Designing a minibinder against dihydrofolate reductase

The surface covered by this binder was a hydrophobic patch where a strand met a helix, bordered by loops rich in polar and charged side chains. It belonged to dihydrofolate reductase from the Parcubacteria group. All structures and binding outcomes described here were estimated by computation, and none was measured.

Target sequence: MINIIVAMDENRVIGKRGRIPWHISDDIKRFKRLTMGHPVIMGRKTFESICSNLGKPLPGRTNVVVTRSHKYDAKPGCVIFHSLEKALLFVEHQQAFVIGGGEIYKQCLDRADRLYVTHVRDSFNGDTYFPKVDSQRWKLIEHEEHPKKHPKVKIPYAFATYARVF

Starting binder, 68 residues: MPLTDDERIERLMEKFREEFERMYRHRGDDGAIEFIRAGWDAAGLPPISDAELAAAVRRAIRRALARR

Co-folded model of the target and the binder:
């Protein structure tokens, strides 16, 4: 089962210069809860951003990095694939989570069974976007709104889960 | 008959030969072991200890090196 997990703003912005333009602590906790113990598939820029922020690959998860670069061939804590198809084959018997960035999301959207989306209820300047989602092919199955009214919510957001429909 | 752990490792090595050989080339036994651990868990294979996995991967490397 291929799952996409993504946070995007009202214009489908997912990043700027390899960084997430917002900080939502509940989204970070949800990301960890959903992905822990599962393979996570990402591109080079997303892997670099994670390592810069944490000082290491994501713990407790098989970090599957898709890149044509040989820069990371000797790096511990991840497995490097030069082909997305080989990476998807490697995890075919597991629930895997595609965690970005924009090019990897674009390549995986037609392959995904589920979308775990954080809808950030604001607009940010960004250079990386999630592809347009065909609302006829995806059905909302779970939704949880987090409005700004709560004392701990600085930016309104919602968690949404979509399932592929045929 | 269920596959042995050695047979499972040989199948992972062959299925992902390019990736396995790259990890071994750059990081030796440690790279090969890390790759096979990741593949083992991702394939949902029966539990195997780190010590048993490492020993089995080293056996598979020795067999591969003994071939031309």
């Amino acid at each position: 089962m291929i799952n996409i997990i993504v946070a995007m703003d009202e214009n489908r912005v997912i990043g700027k210069r390899g960084r997430i333009p917002w900080h939502i602590s509940d989204d970070i906790k949800r990301f960890k809860r959903l992905t822990m113990g599962h393979p996570v598939i990402m591109g080079r820029k997303t892997f670099e951003s994670i390592c810069s922020n944490l000082g290491k690959p994501l713990p407790g998860r098989t970090n599957v990095v898709v890149t044509r670069s040989h820069k990371y061939d000797a790096k511990p804590g991840c497995v490097i694939f030069h082909s997305l198809e080989k990476a998807l084959l490697f995890v075919e018997h597991q629930q895997a989570f595609v965690i970005g960035g924009g090019e990897i999301y674009k390549q995986c959207l037609d392959r995904a069974d589920r979308l775990y989306v954080t809808h950030v209820r604001d607009s940010f300047n960004g250079d990386t976007y999630f592809p347009k989602v065909d609302s006829q092919r995806w059905k909302l199955i779970e939704h949880e709104e987090h409005p700004k009214k709560h004392p701990k919510v600085k930016i309104p957001y919602a968690f949404a889960t979509y399932a592929r429909v045929f | 008959m269920p596959l042995t752990d050695d047979e499972r490792i040989e199948r992972l090595m062959e299925k992902f030969r390019e990736e396995f050989e790259r990890m071994y080339r750059h990081r030796g036994d440690d790279g090969a072991i890390e790759f096979i651990r990741a593949g083992w868990d991702a394939a949902g294979l029966p539990p195997i200890s780190d010590a048993e996995l490492a020993a089995a991967v080293r056996r598979a490397i020795r067999r591969a090196l003994a071939r031309r």

In the starting model, binder Phe16, in a loop, and Phe35, on helix 3, both lay against target Phe81 and Phe90. Binder helix 2 ran along the target strand and the loop around Asp73 to Pro76. Each mutant was made from the best design so far, called the template, and compared with it. Mutations always refer to the binder.

1. The F35A mutant was predicted to bind the target far worse. Binder Phe35 had rested on target Val79, Phe81 and Phe90, and with alanine there the binder could not be placed reliably. A methyl group probably left too much of this hydrophobic surface uncovered. The starting design remained the template.

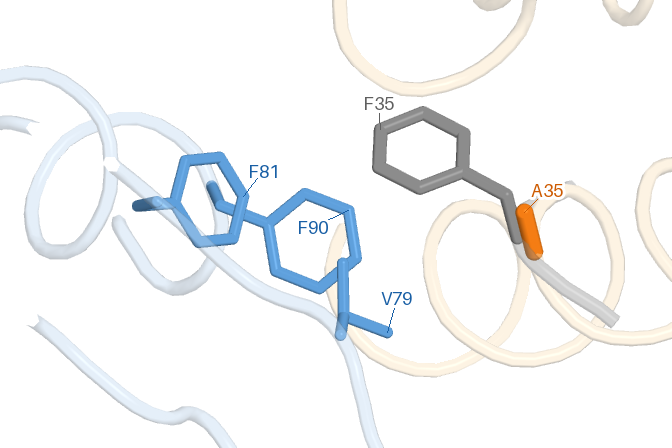
Close-up of F35A, with the old side chain gray, the new one orange, and target Val79, Phe81 and Phe90 blue. Here and below, any dashes link polar atoms that lie close in one sampled model; the text follows the consensus of the predictions, so the two can differ.

2. Per the model, R22H probably boosted affinity greatly, and it became the template. Arg22, on helix 2, had formed a salt bridge with target Asp73 and a hydrogen bond to the Ile80 backbone. Histidine instead hydrogen-bonded to target His82 and the backbones of His70 and Tyr72, while lying against His70, Ile80 and His82. Binder Met23 also gained contact with target Val79 and Ile80. A compact ring able to donate and accept hydrogen bonds seemed to suit the space between loop and strand.

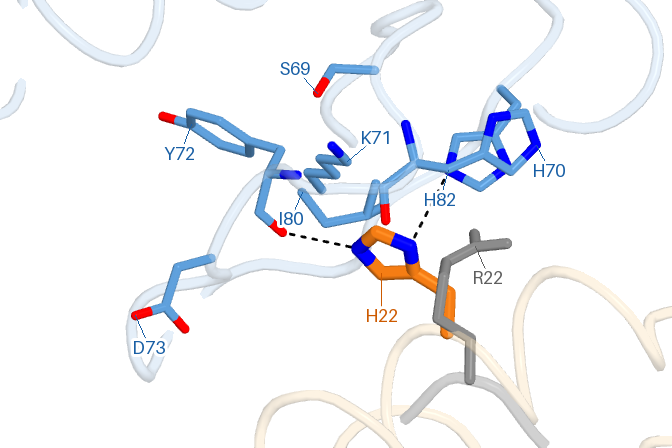
R22H among target His70, Tyr72, Asp73, Ile80 and His82.

3. Mutant E19T behaved in the model as a badly compromised binder. Glu19, on helix 2, had touched target Phe81 and paired with Lys86. Threonine kept Phe81 and hydrogen-bonded to the target Ile80 backbone, but lost Lys86, and binder Phe35 slipped off Phe81. Glutamate's reach and charge may both have mattered.

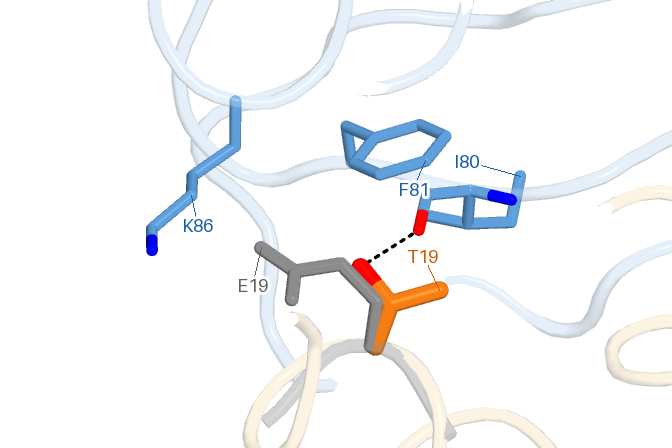
E19T beside target Ile80, Phe81 and Lys86.

4. The K15I mutant was predicted to bind about as well as the template and was not kept. Isoleucine preserved the hydrogen bond from this helix 1 position's backbone to target Lys86, but gave up lysine's contact with Leu89 and salt bridge with Glu92. Those side-chain interactions apparently contributed little.

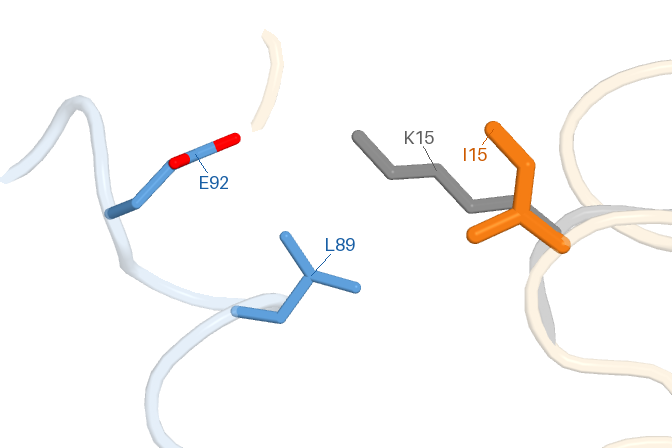
K15I with target Leu89 and Glu92.

5. G39F sharply lowered the computed affinity. Gly39, on helix 3, had only grazed target Phe90. The new ring rested against it, but binder Glu34 lost contact with target Gly77, and the backbone of binder Asp41 lost its hydrogen bond to target Gln94. The added bulk may have pushed the helix out of position.

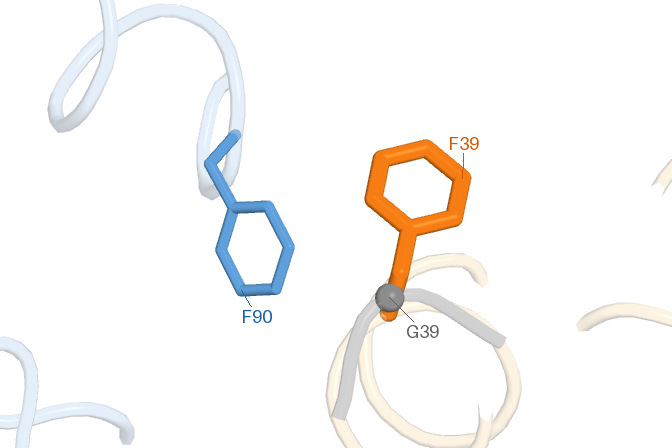
G39F next to target Phe90.

6. Mutant F16Q was modelled as a severely compromised binder. From its loop, Phe16 had contacted target Phe81, Lys86, Leu89 and Phe90, whereas glutamine yielded no trustworthy bound arrangement. A flexible polar amide was probably a poor replacement for an aromatic ring in such nonpolar surroundings.

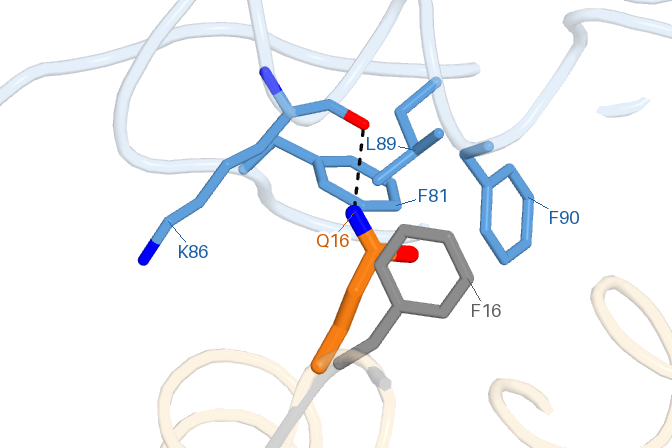
F16Q with target Phe81, Lys86, Leu89 and Phe90.

7. The R27I mutant was predicted to bind far worse. On helix 2, isoleucine touched target Ala74, Lys75 and Pro76 just as arginine had, so the local contacts did not explain the drop. Elsewhere, binder His22 lost its packing against target His70 and its hydrogen bond to His82, hinting that arginine helped seat the helix.

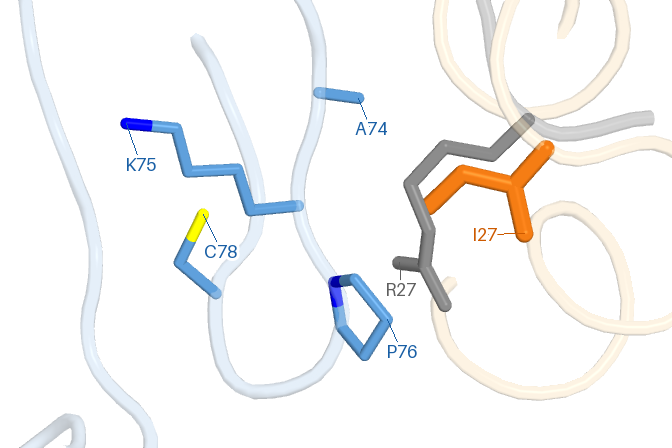
R27I alongside target Ala74, Lys75 and Pro76.

8. According to the model, H26S probably raised affinity, and it joined R22H in the template. His26, on helix 2, had leaned on target Lys71 and Asp73. Serine instead hydrogen-bonded to the backbone of target Ala74, and binder His22 gained packing against target Tyr72, although helix 3 lost backbone hydrogen bonds to target Gln94. The small polar side chain may have let helix 2 fit the loop more closely.

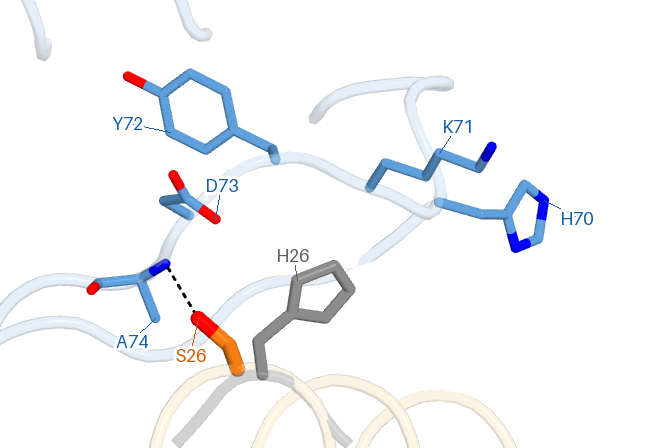
H26S and the target loop from His70 to Ala74.

9. Mutant E34F behaved computationally as the template's equal and was not carried forward. Glu34, on helix 3, had hydrogen-bonded to the backbone of target Gly77, while phenylalanine spread over Gly77, Cys78 and Val79. The added packing may simply have offset the lost hydrogen bond.

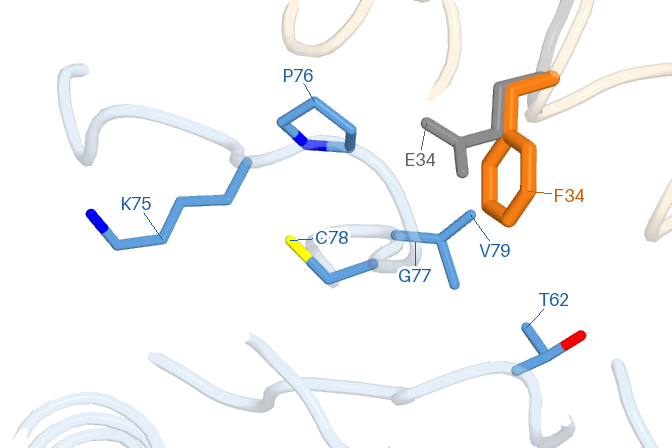
E34F near target Gly77, Cys78 and Val79.

10. The D30A mutant was expected to bind about as well, leaving the template unchanged. Neither aspartate nor alanine at this helix 3 position made a lasting contact with the target, which probably explained why removing the charge mattered so little.

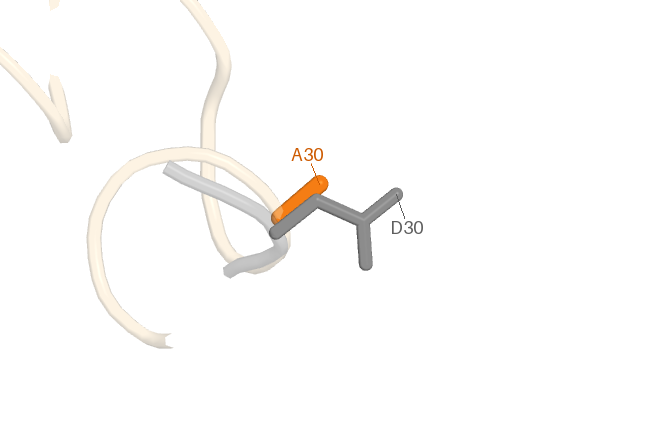
D30A, with no target residue close enough to be drawn.

11. R27K greatly lowered the predicted affinity. Arg27 had stretched along target Ala74, Lys75 and Pro76, but lysine retained only Ala74. Positive charge alone was therefore not enough, nor had isoleucine's packing been. Together these results suggested a need for arginine's length and flat guanidinium group.

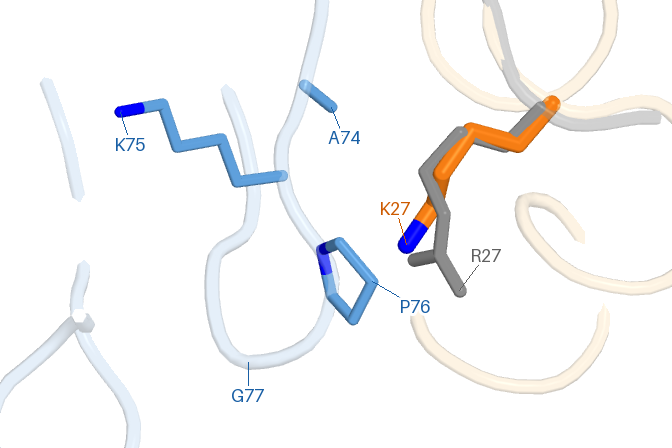
R27K beside the target loop from Ala74 to Gly77.

12. Mutant E19K came out of the calculation as a much poorer binder. Glu19 had lain against target Phe81 and formed a salt bridge with Lys86, and with lysine no dependable complex emerged. Reversing the charge probably set up repulsion with target Lys86 where there had been attraction.

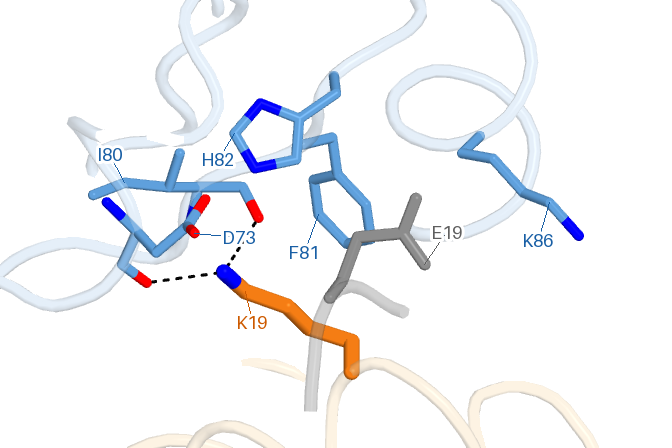
E19K with target Ile80, Phe81, His82 and Lys86.

13. The A38H mutant was predicted to bind worse. Ala38, on helix 3, had sat against target Phe90. Histidine kept that contact and added packing and a hydrogen bond to target Thr62, so the contacts alone did not account for the loss. Fitting a larger, polar ring beside the hydrophobic patch may have cost more than it returned.

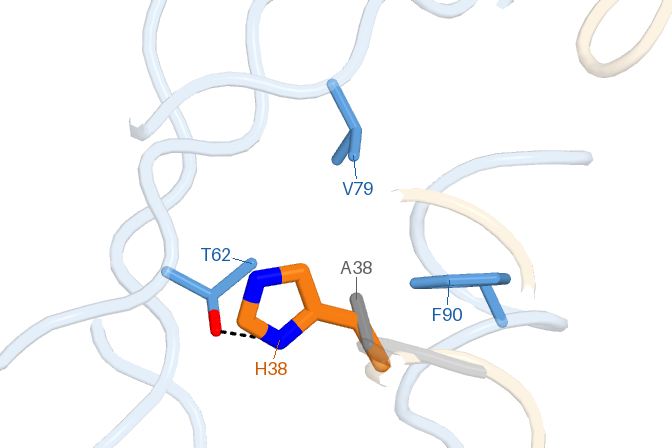
A38H near target Thr62, Val79 and Phe90.

14. Per the model, F16Y probably reduced affinity. Tyrosine still met target Phe81, Lys86 and Phe90 but no longer Leu89. Binder Lys15 also lost its salt bridge with target Glu92, and binder Glu19 its packing against target Lys86. The ring preserved much of what glutamine had lost, yet the extra hydroxyl apparently disturbed the fit.

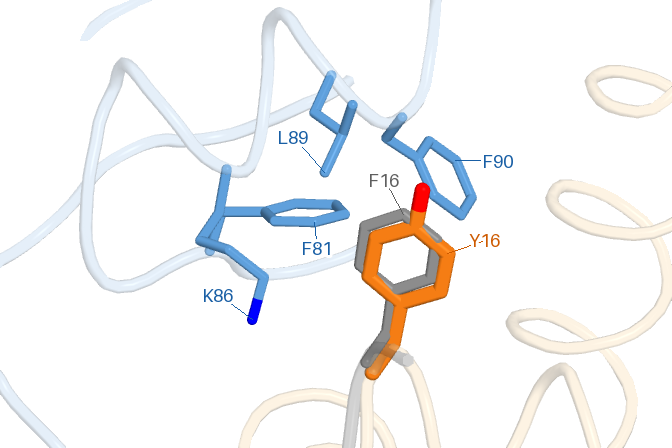
F16Y among target Phe81, Lys86, Leu89 and Phe90.

15. Mutant F16S behaved in the prediction as a greatly weakened binder. Serine merely brushed target Phe81 and gave up Lys86, Leu89 and Phe90. Binder Lys15, Glu19 and His22 lost interactions too, and a new salt bridge from binder Glu18 to target Lys86 did not compensate. Serine was presumably both too small and too polar for this site.

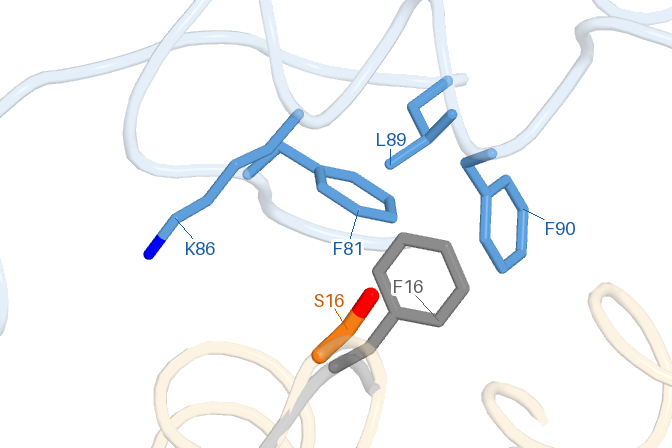
F16S facing target Phe81, Lys86, Leu89 and Phe90.

16. The A42L mutant was predicted to bind better and became the template, retaining R22H/H26S. Ala42, on helix 3, had touched only target Gln94. Leucine also reached Pro39, Thr62 and Phe90, and its backbone hydrogen-bonded to Gln94. Unlike positions 38 and 39, this position seemed to face spare room, which a branched hydrophobic side chain could fill.

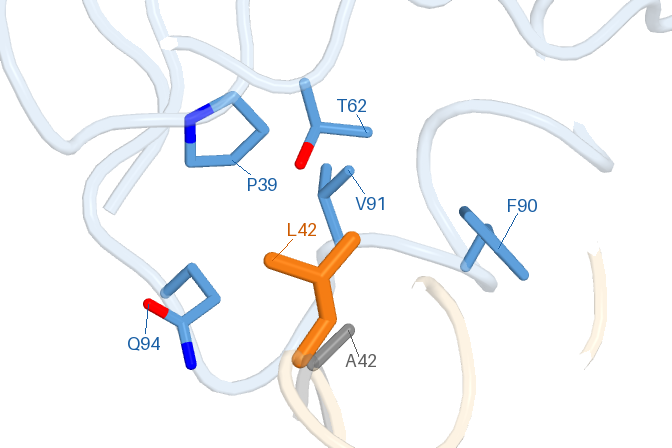
A42L with target Pro39, Thr62, Phe90 and Gln94.

17. E18K probably left the modelled affinity about the same, and it was not adopted. Glu18, on helix 2, had hydrogen-bonded to target His70 and His82, whereas lysine only skimmed His82. The salt bridge between binder Glu19 and target Lys86 also disappeared, a caution against attributing all of Glu19's value to that bridge.

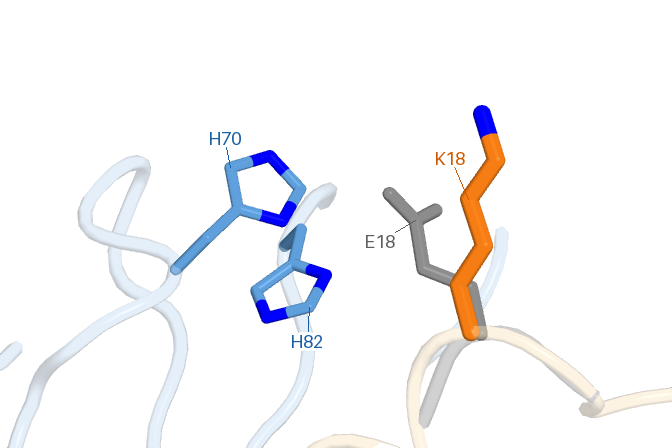
E18K beside target His70 and His82.

18. Mutant F35D was computed to be a drastically impaired binder. Phe35 had covered target Val79, Phe81 and Phe90, and with aspartate the model found no convincing way to seat the binder. As with alanine, the ring's packing was gone, and burying a carboxylate on nonpolar surface would probably have added a further cost.

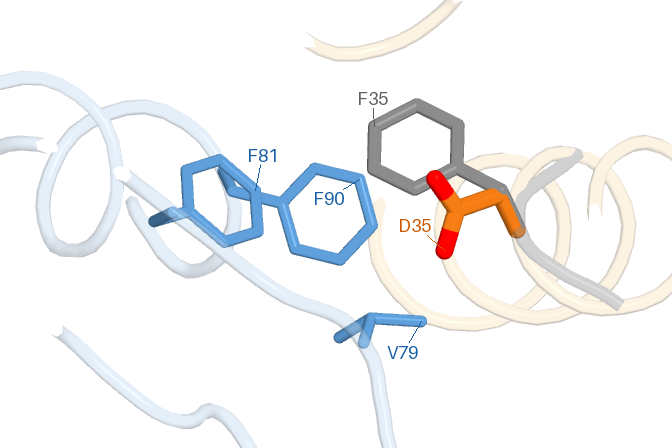
F35D laid onto the template's pose, with target Val79, Phe81 and Phe90.

19. The E18M mutant was predicted to bind about as well, and the template stood. Methionine made only glancing contact with target His70 and His82, in place of glutamate's hydrogen bonds. Since lysine had been tolerated too, those bonds seemed to add little, perhaps because water could satisfy the same groups.

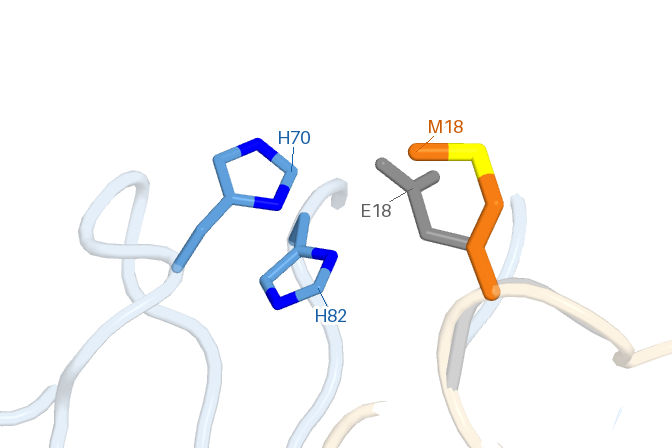
E18M beside target His70 and His82.

The best design overall was R22H/H26S/A42L. It had a confidently modelled interface and was predicted to bind far better than the starting binder.

Final sequence: MPLTDDERIERLMEKFREEFEHMYRSRGDDGAIEFIRAGWDLAGLPPISDAELAAAVRRAIRRALARR

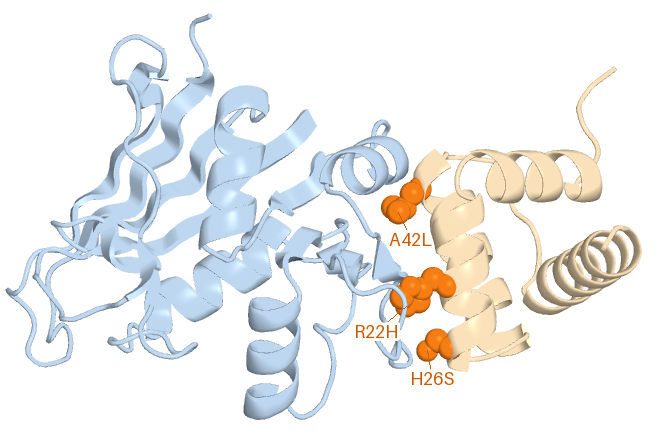
The whole final complex, with the target pale blue, the binder pale orange and the side chains of R22H/H26S/A42L as orange spheres.

The predictions favored a hydrophobic core of phenylalanines at binder positions 16 and 35, together covering target Val79, Phe81, Leu89 and Phe90. Leucine at 42 extended that core toward target Pro39 and Thr62. Along helix 2, they favored glutamate at 19 facing target Lys86, histidine at 22 hydrogen-bonding to the target loop backbone and His82, serine at 26 reaching the target Ala74 backbone, and arginine at 27 lying along target Ala74 to Pro76. Binder positions 15, 18, 30 and 34 tolerated the replacements tried.

The changes to avoid, by these predictions, were small or polar replacements for either phenylalanine, even tyrosine at 16, bulky rings at 38 or 39, a shorter or positively charged side chain at 19, and lysine or isoleucine at 27. Extra contacts did not guarantee better predicted binding: a side chain appeared to help when both its size and its chemistry matched the surface it faced.